# Side-chain swaps in a nanobody against a Microbacterium DUF6891 protein

The target is a DUF6891 domain-containing protein from Microbacterium: MGFLDRLFGKNVPAPQAAPLASDPNLAELRRTAQDAVIPGFRDFDEVVQQVQDVHELDDAATAEAVVREVWAERRRVEQGWPSVTEGDRLRTAFAILEARGFVARADFTCCNTCGTAEIDDERTPAPSDETGAPQFREWAYTFFHQQDAERLAEEPAHLFLTFSAFAPLRDLDPGLLAAADVGDEAARSEVWRQTDARVGRIVADALAEAGLPVEWDGDPAHRIVIPLPQWRNRLPGTAPATA

The binder is a nanobody that starts as: QVQLQESGGGLVQPGSSLRLSCAASGFPTFNPIMHWVRQAPGKGPEWVSIINKDGTDTNYATSVKGRFSISRDNPSKTLYLQMNSLRPEDSAVYYCARINPRLWVFFGLEEAIDYRGQGTQVTVSS

The predicted pose of the binder on its target:
């Protein structure tokens, strides 16, 4: 046990080996691995890197061994699933949204603040016209971040979606828009509230159309929730070959 | 902090070409959507071109389309604008910029510029 020898010097006896499942440190590594693997959005090497980073491991060997075990277990569980899973339905919903001019992203950045700051860069430039301003193919977005994804390992699972538009709608009440254009703060807030409410309705409708349950009270200040008894999404590839 | 530095401007004759460069620093691994904007004396800024994160999608103002080409080299954190068939009306200070489009709707381009460099002067003499 080279790791323990480095920590305690040469006069410290090596600890007795224990079964992997009963070691408290390995149990925590395993929980981190499960939270990263079960959602199904990350490849094997990404999960190994995450376990190594979260637990500040000096090398990848322990992280890789734990992740390989969790990955293989998940692969076995997948064999019992129906051909169409919650993961497939989510991809269908995101395809519906992208056809409607959304940027839709899964497992996007570490948190809501980072995702909101970075989602604007996911847009696609569109051909310009005589307006003199840059144009984009997309007008709205939805995403869930990595911490949202990790909660899908729980049963029951809940997936929270963030959503908004890249710019306020221009087909709202003309009086309201005119007031917002000249700097009325209450009018600007109401323009954004109505904009985000429409975006949220489109997201909720696309999820329902794809066959996913939806919990949302219509208040754009609240994220949309997909409540599930369990989350099933097939892993994005195979683990690298091992000895 | 983000710093942008433009270069490659100069005094040229109509029909000439120039290649502008923009060196970026202070971005760790982030490669945002980037723009070129220009500003002639006594006028507000005018948007010129846009490029997405990986350089696969670009667009241009109608006044420069077919003559200007935007590109980027993300490993060197450098943005480029190739300007061909230059005209006297292209004379301006050229800036590379990061733009917040959410501010543009209410406040116009000048207020929507998050970051820009000092600019590089392009002068096309008639």

The site includes an acidic helical stretch of the target (Asp120 to Glu122), the proline-rich loop after it (Arg123 to Arg137), and a patch around Pro168 and Arg188. The nanobody meets it with all three CDR loops and some framework residues. Numbering is sequential along each chain and follows no antibody scheme. All structures and binding effects here come from computation rather than experiment.

Trial 1. Ile33Arg, in CDR1, is predicted to bind more weakly than the start. Isoleucine rests against target Asp121 and Arg123. Arginine gains a salt bridge to target Asp120, but binder Arg102 loses its own bridge to that residue, and the new charge sits near target Arg123. The swap seems to trade one bridge for another while adding repulsion.

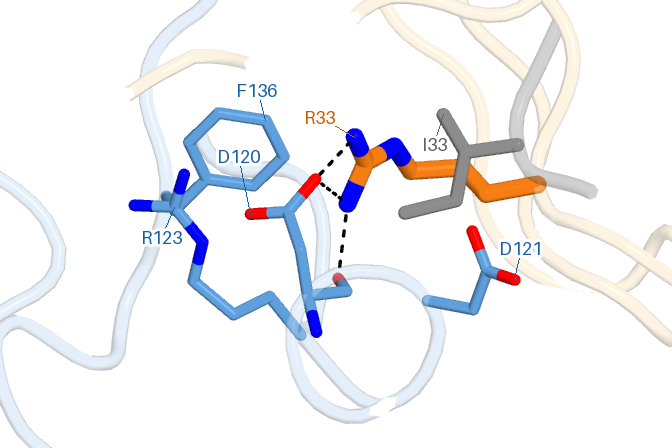
Ile33Arg, with the old side chain gray, the new one orange, and target Asp120, Asp121, Arg123 and Phe136 blue. Only one of the repeated predictions is pictured each time, with dashes for its possible hydrogen bonds; only those that persist from model to model count as bonds in the text.

Trial 2. With Arg98Tyr in CDR3, the nanobody is predicted to bind far more weakly. Arginine pairs with target Asp121 in a salt bridge that neutral tyrosine cannot form. That loss is a likely cause, although the variant cannot be placed reliably on the target.

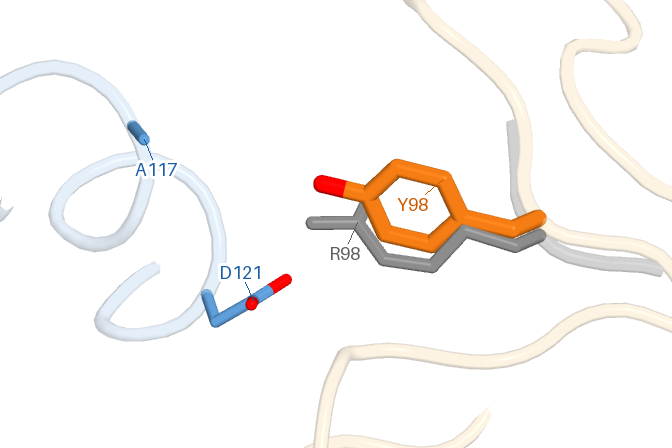
Arg98Tyr beside target Ala117 and Asp121.

Trial 3. Asp57Glu, in CDR2, is predicted to bind more tightly. Both acids lie against target Thr124 and Pro125, but glutamate also forms a salt bridge with target Arg137. Its extra methylene probably gives the same charge the reach it needs. This variant becomes the running best.

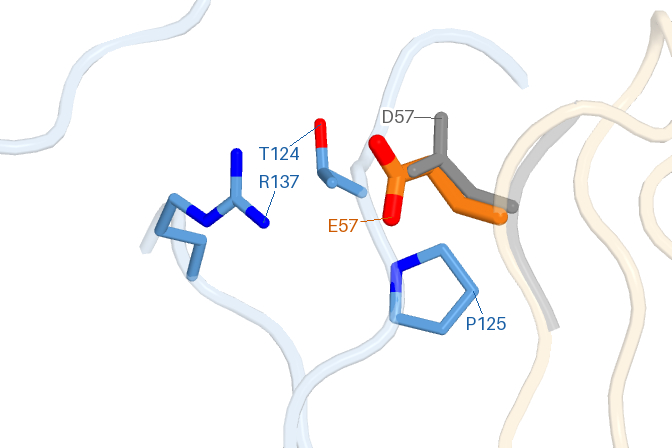
Asp57Glu with target Thr124, Pro125 and Arg137.

Trial 4. Ile33Lys is predicted to bind far more weakly than the running best. No dependable model of the complex emerges, so the new contacts are unknown. A positive charge may be unwelcome where isoleucine touches target Arg123.

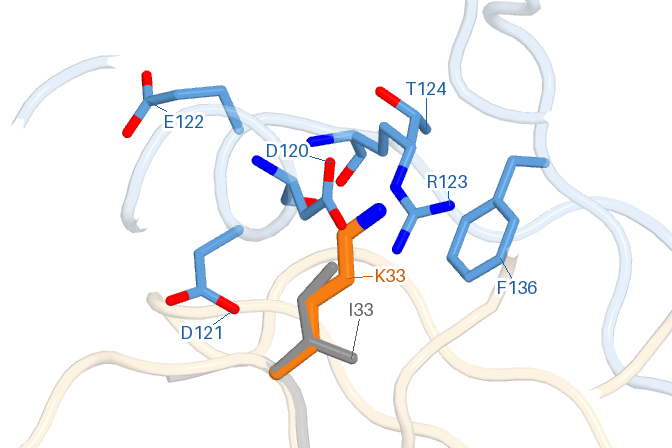
Ile33Lys laid onto the earlier design's pose, near target Asp120 to Thr124 and Phe136.

Trial 5. Asn59Asp in CDR2 and Phe106Asn in CDR3 give a design predicted to bind more weakly. Binder position 59 shifts its hydrogen bond from the backbone of target Ala126 to that of Ser128. Asn106 keeps none of the ring's contacts with target Pro168, Ala180 and Arg188, and its neighbours Val105 and Phe107 lose contacts too. Lost nonpolar packing is a plausible cause, but the two swaps cannot be judged separately.

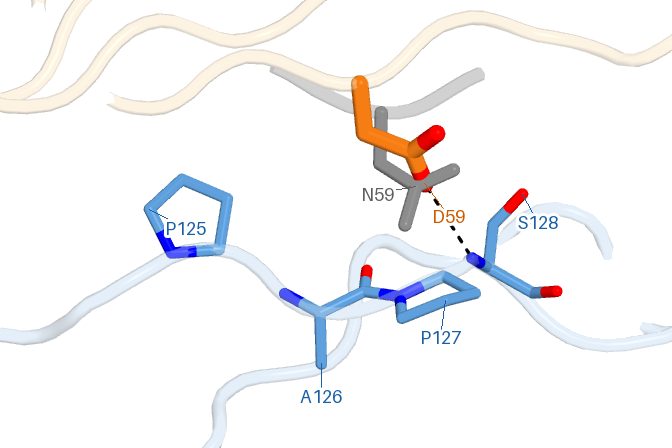
Asn59Asp along target Pro125 to Ser128.

Trial 6. Combining Asn59Tyr with the CDR3 swap Arg102Tyr makes predicted binding far weaker. Tyr59 lies along target Pro125 to Pro127 without asparagine's hydrogen bond. Tyr102 touches target Ala167 and Pro168, giving up arginine's salt bridge to Asp120 and its packing against Phe166 and Trp192. Binder Val105 and Phe106 also lose contacts. Either swap, or both, could be responsible.

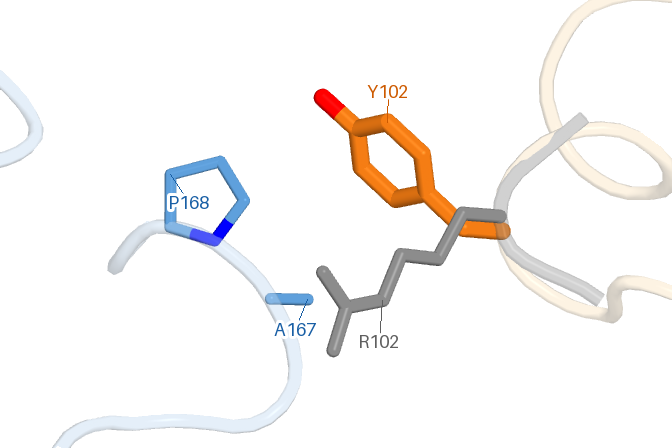
Arg102Tyr near target Ala167 and Pro168, with the old binder laid onto the new pose.

Trial 7. Asn52Ser, in CDR2, leaves predicted binding essentially unchanged. Either side chain touches target Pro125, which suggests that this contact does not depend on the amide. The running best keeps Asn52.

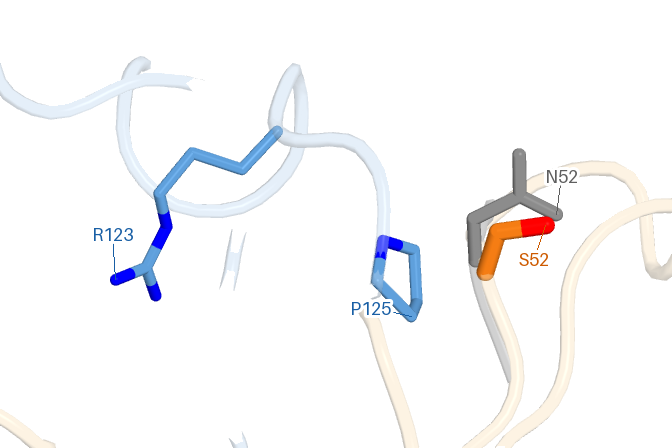
Asn52Ser beside target Arg123 and Pro125.

Trial 8. Arg102Leu is predicted to bind more weakly. Leucine reaches only target Ala167, so the contacts with Asp120, Phe166 and Trp192 disappear. As in trial 6, binder Val105 leaves target Pro168, and binder Phe106 leaves target Ala180 and Arg188. The repeated pattern suggests that arginine both pairs with a charge and holds the following stretch of CDR3 in place.

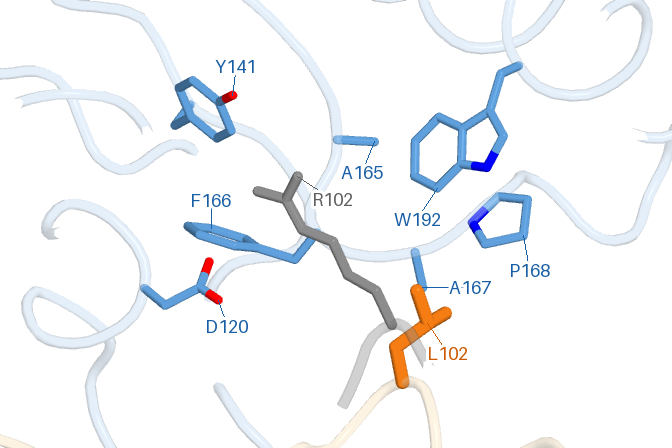
Arg102Leu among target residues including Asp120, Phe166, Ala167 and Trp192.

Trial 9. Two CDR3 swaps, Trp104Phe and Phe107Tyr, yield a nanobody predicted to bind more tightly. The smaller Phe104 keeps tryptophan's contacts with target Ala133 and Pro134. Tyr107 still leans on target Arg188 and, now bearing a hydroxyl, hydrogen-bonds to Glu185 and Arg188. Binder Phe106 also gains a backbone hydrogen bond to target Arg188 and a contact with Val191. The added polar bonds may explain the gain, though neither swap is tested alone. Both enter the running best.

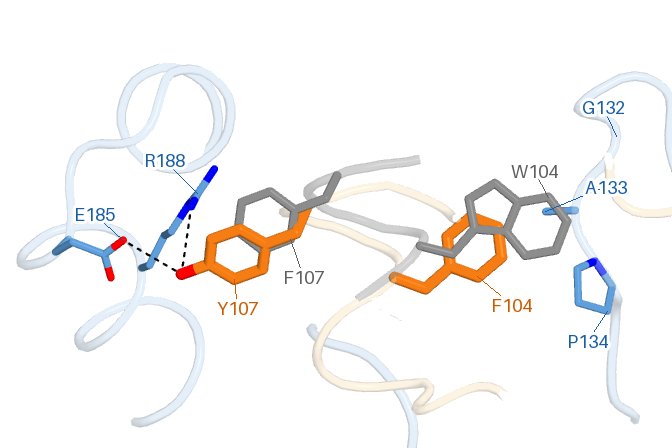
Trp104Phe and Phe107Tyr with target Ala133, Pro134, Glu185 and Arg188.

Trial 10. Ile33Arg, now made in the updated running best, is predicted to bind far more weakly. Arginine again bridges to target Asp120, and this time binder Arg102 keeps its bridge and the backbone bond from position 33 to target Asp121 survives. Closeness to target Arg123 is common to both attempts, making repulsion the more consistent explanation.

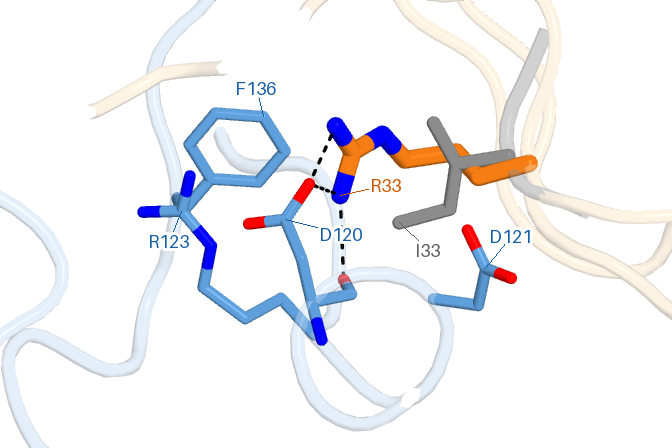
Ile33Arg with target Asp120, Asp121, Arg123 and Phe136.

Trial 11. The pair Glu57Trp and Phe106Ile is predicted to bind far more weakly. Tryptophan cannot keep glutamate's salt bridge to target Arg137, and branched isoleucine may fit poorly where a flat ring meets target Pro168, Ala180, Arg188 and Val191. The variant's position on the target is uncertain, so both explanations are tentative.

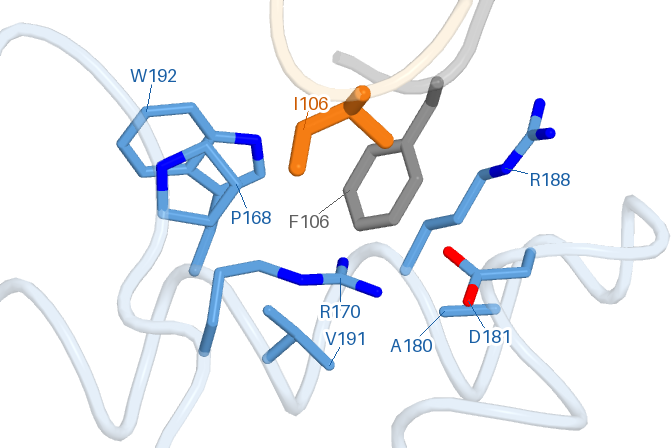
Phe106Ile laid onto the earlier design's pose, near target Pro168, Ala180, Arg188 and Val191.

Trial 12. With Ile33Asn, predicted binding is far weaker. The backbone hydrogen bond and packing with target Asp121 persist, but the contact with target Arg123 goes. Since asparagine is neutral, repulsion cannot be the whole story at this position. Every replacement tried is more polar than isoleucine, so its compact nonpolar surface probably matters in itself.

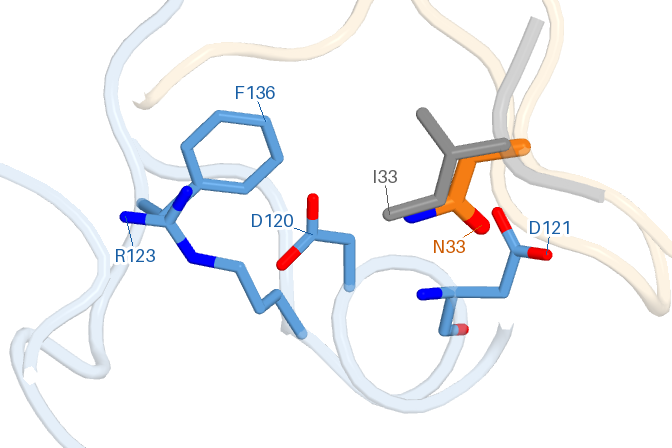
Ile33Asn amid target Asp120, Asp121, Arg123 and Phe136.

Trial 13. Lys53Glu, in CDR2, is predicted to bind far more weakly. Lysine forms a salt bridge with target Glu122, whereas glutamate puts a negative charge near it and touches target Asp121. Attraction presumably turns into repulsion. Glutamate suits binder position 57, which faces an arginine, but here it faces acids.

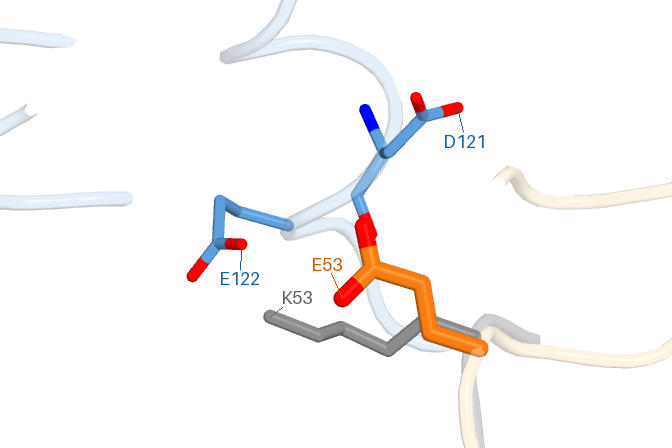
Lys53Glu opposite target Asp121 and Glu122.

Trial 14. The CDR3 swap Pro101Met gives a design predicted to bind more tightly. Proline touches target Asp120 and Arg123, while methionine settles against the nonpolar Pro134 and Phe136. Binder Arg102 gains a backbone-to-backbone hydrogen bond with target Phe166, and binder Val105 reaches target Arg170, although binder Phe104 lets go of Pro134. Better hydrophobic packing and release from proline's rigid backbone may both contribute. Met101 joins the running best.

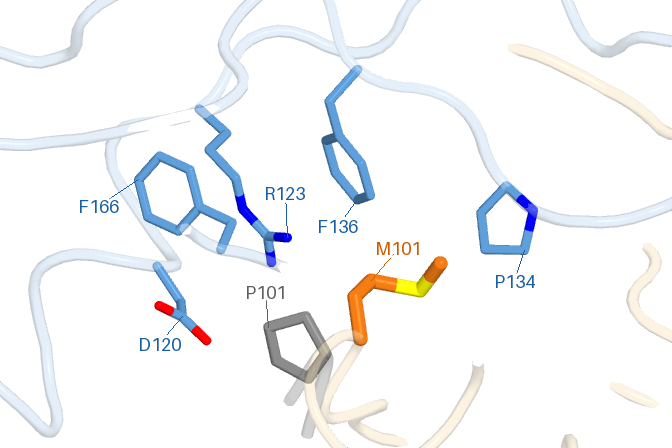
Pro101Met with target Asp120, Arg123, Pro134, Phe136 and Phe166.

Trial 15. Phe104Ala together with Phe106Trp is predicted to bind more weakly. Ala104 loses the contact with target Ala133 and finds no lasting substitute. Trp106 adds packing against target Trp192 and a hydrogen bond to Asp181, but drops the backbone bond to Arg188. The backbone bond between binder Arg102 and target Phe166 also goes. These losses apparently outweigh what the larger ring adds.

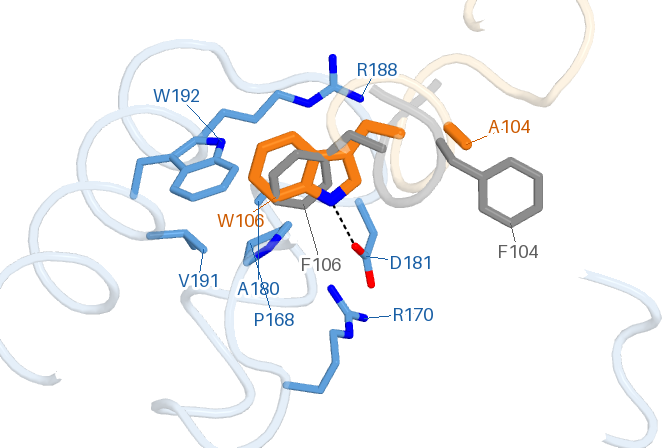
Phe106Trp and Phe104Ala, with target Pro168, Asp181, Arg188 and Trp192.

Trial 16. Val105Gln with Phe106Trp is predicted to bind about as tightly as the running best. Glutamine keeps valine's contacts with target Pro168 and Arg170, and tryptophan makes the same exchange of contacts as before. This points toward Phe104Ala as the cost in trial 15, without isolating it. Neither swap is carried forward.

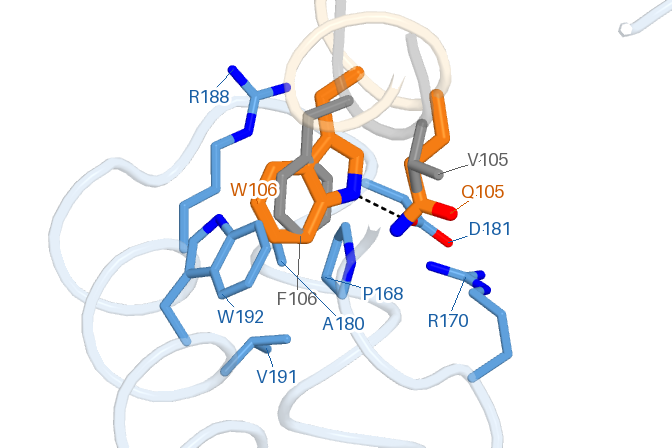
Phe106Trp and Val105Gln near target Pro168, Arg170, Asp181 and Trp192.

Trial 17. When Phe104Val accompanies Tyr107Arg, the nanobody is predicted to bind more weakly. Valine, like alanine, loses touch with target Ala133. Arg107 replaces tyrosine's hydrogen bond to target Glu185 with a salt bridge, but sits close to the positive Arg188. Binder Arg102 also trades its bridge to target Asp120 for hydrogen bonds to Ser164 and Ala165. Lost contacts and repulsion could each play a part.

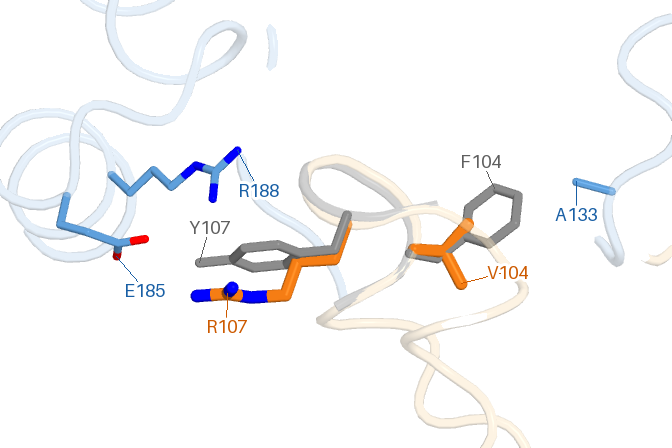
Tyr107Arg and Phe104Val with target Ala133, Glu185 and Arg188.

The best design overall comes from trial 14 and carries Asp57Glu, Pro101Met, Trp104Phe and Phe107Tyr. It is predicted to bind far more tightly than the start, and its interface is modelled with confidence.

Its sequence is: QVQLQESGGGLVQPGSSLRLSCAASGFPTFNPIMHWVRQAPGKGPEWVSIINKDGTETNYATSVKGRFSISRDNPSKTLYLQMNSLRPEDSAVYYCARINMRLFVFYGLEEAIDYRGQGTQVTVSS

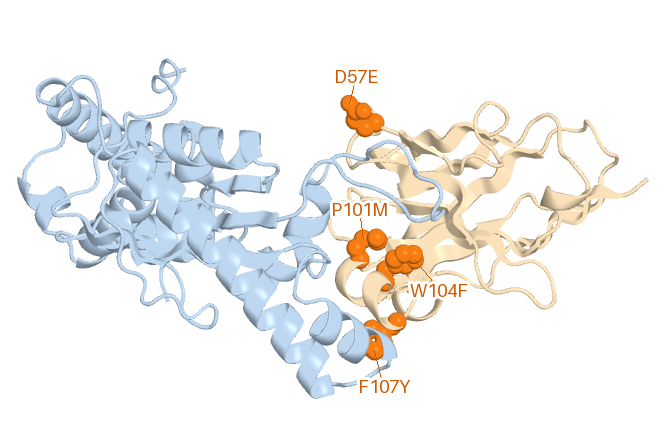
The whole final complex, with the target pale blue, the binder pale orange, and side chains that differ from the start as orange spheres.

Against this target, the predictions favor charges matched to their immediate neighbours. Binder Arg102, Arg98 and Lys53 pair with target Asp120, Asp121 and Glu122 respectively, and binder Glu57 is long enough to reach target Arg137. Binder position 33, although beside the acidic stretch, does best as nonpolar isoleucine. Along the target's proline-rich loop, binder Asn59 supplies a hydrogen bond, and position 52 accepts asparagine or serine.

In CDR3, the predictions favor flexible, nonpolar Met101 against target Pro134 and Phe136. The paired swaps suggest, less directly, aromatic rings at binder positions 104 and 106, and a tyrosine at 107 that can bond to target Glu185 while resting on Arg188. The changes to avoid are removing or reversing the paired charges, making position 33 polar, and probably replacing the CDR3 rings with small side chains. A new salt bridge also appears to be a poor bargain when it brings a positive charge next to target Arg123 or Arg188.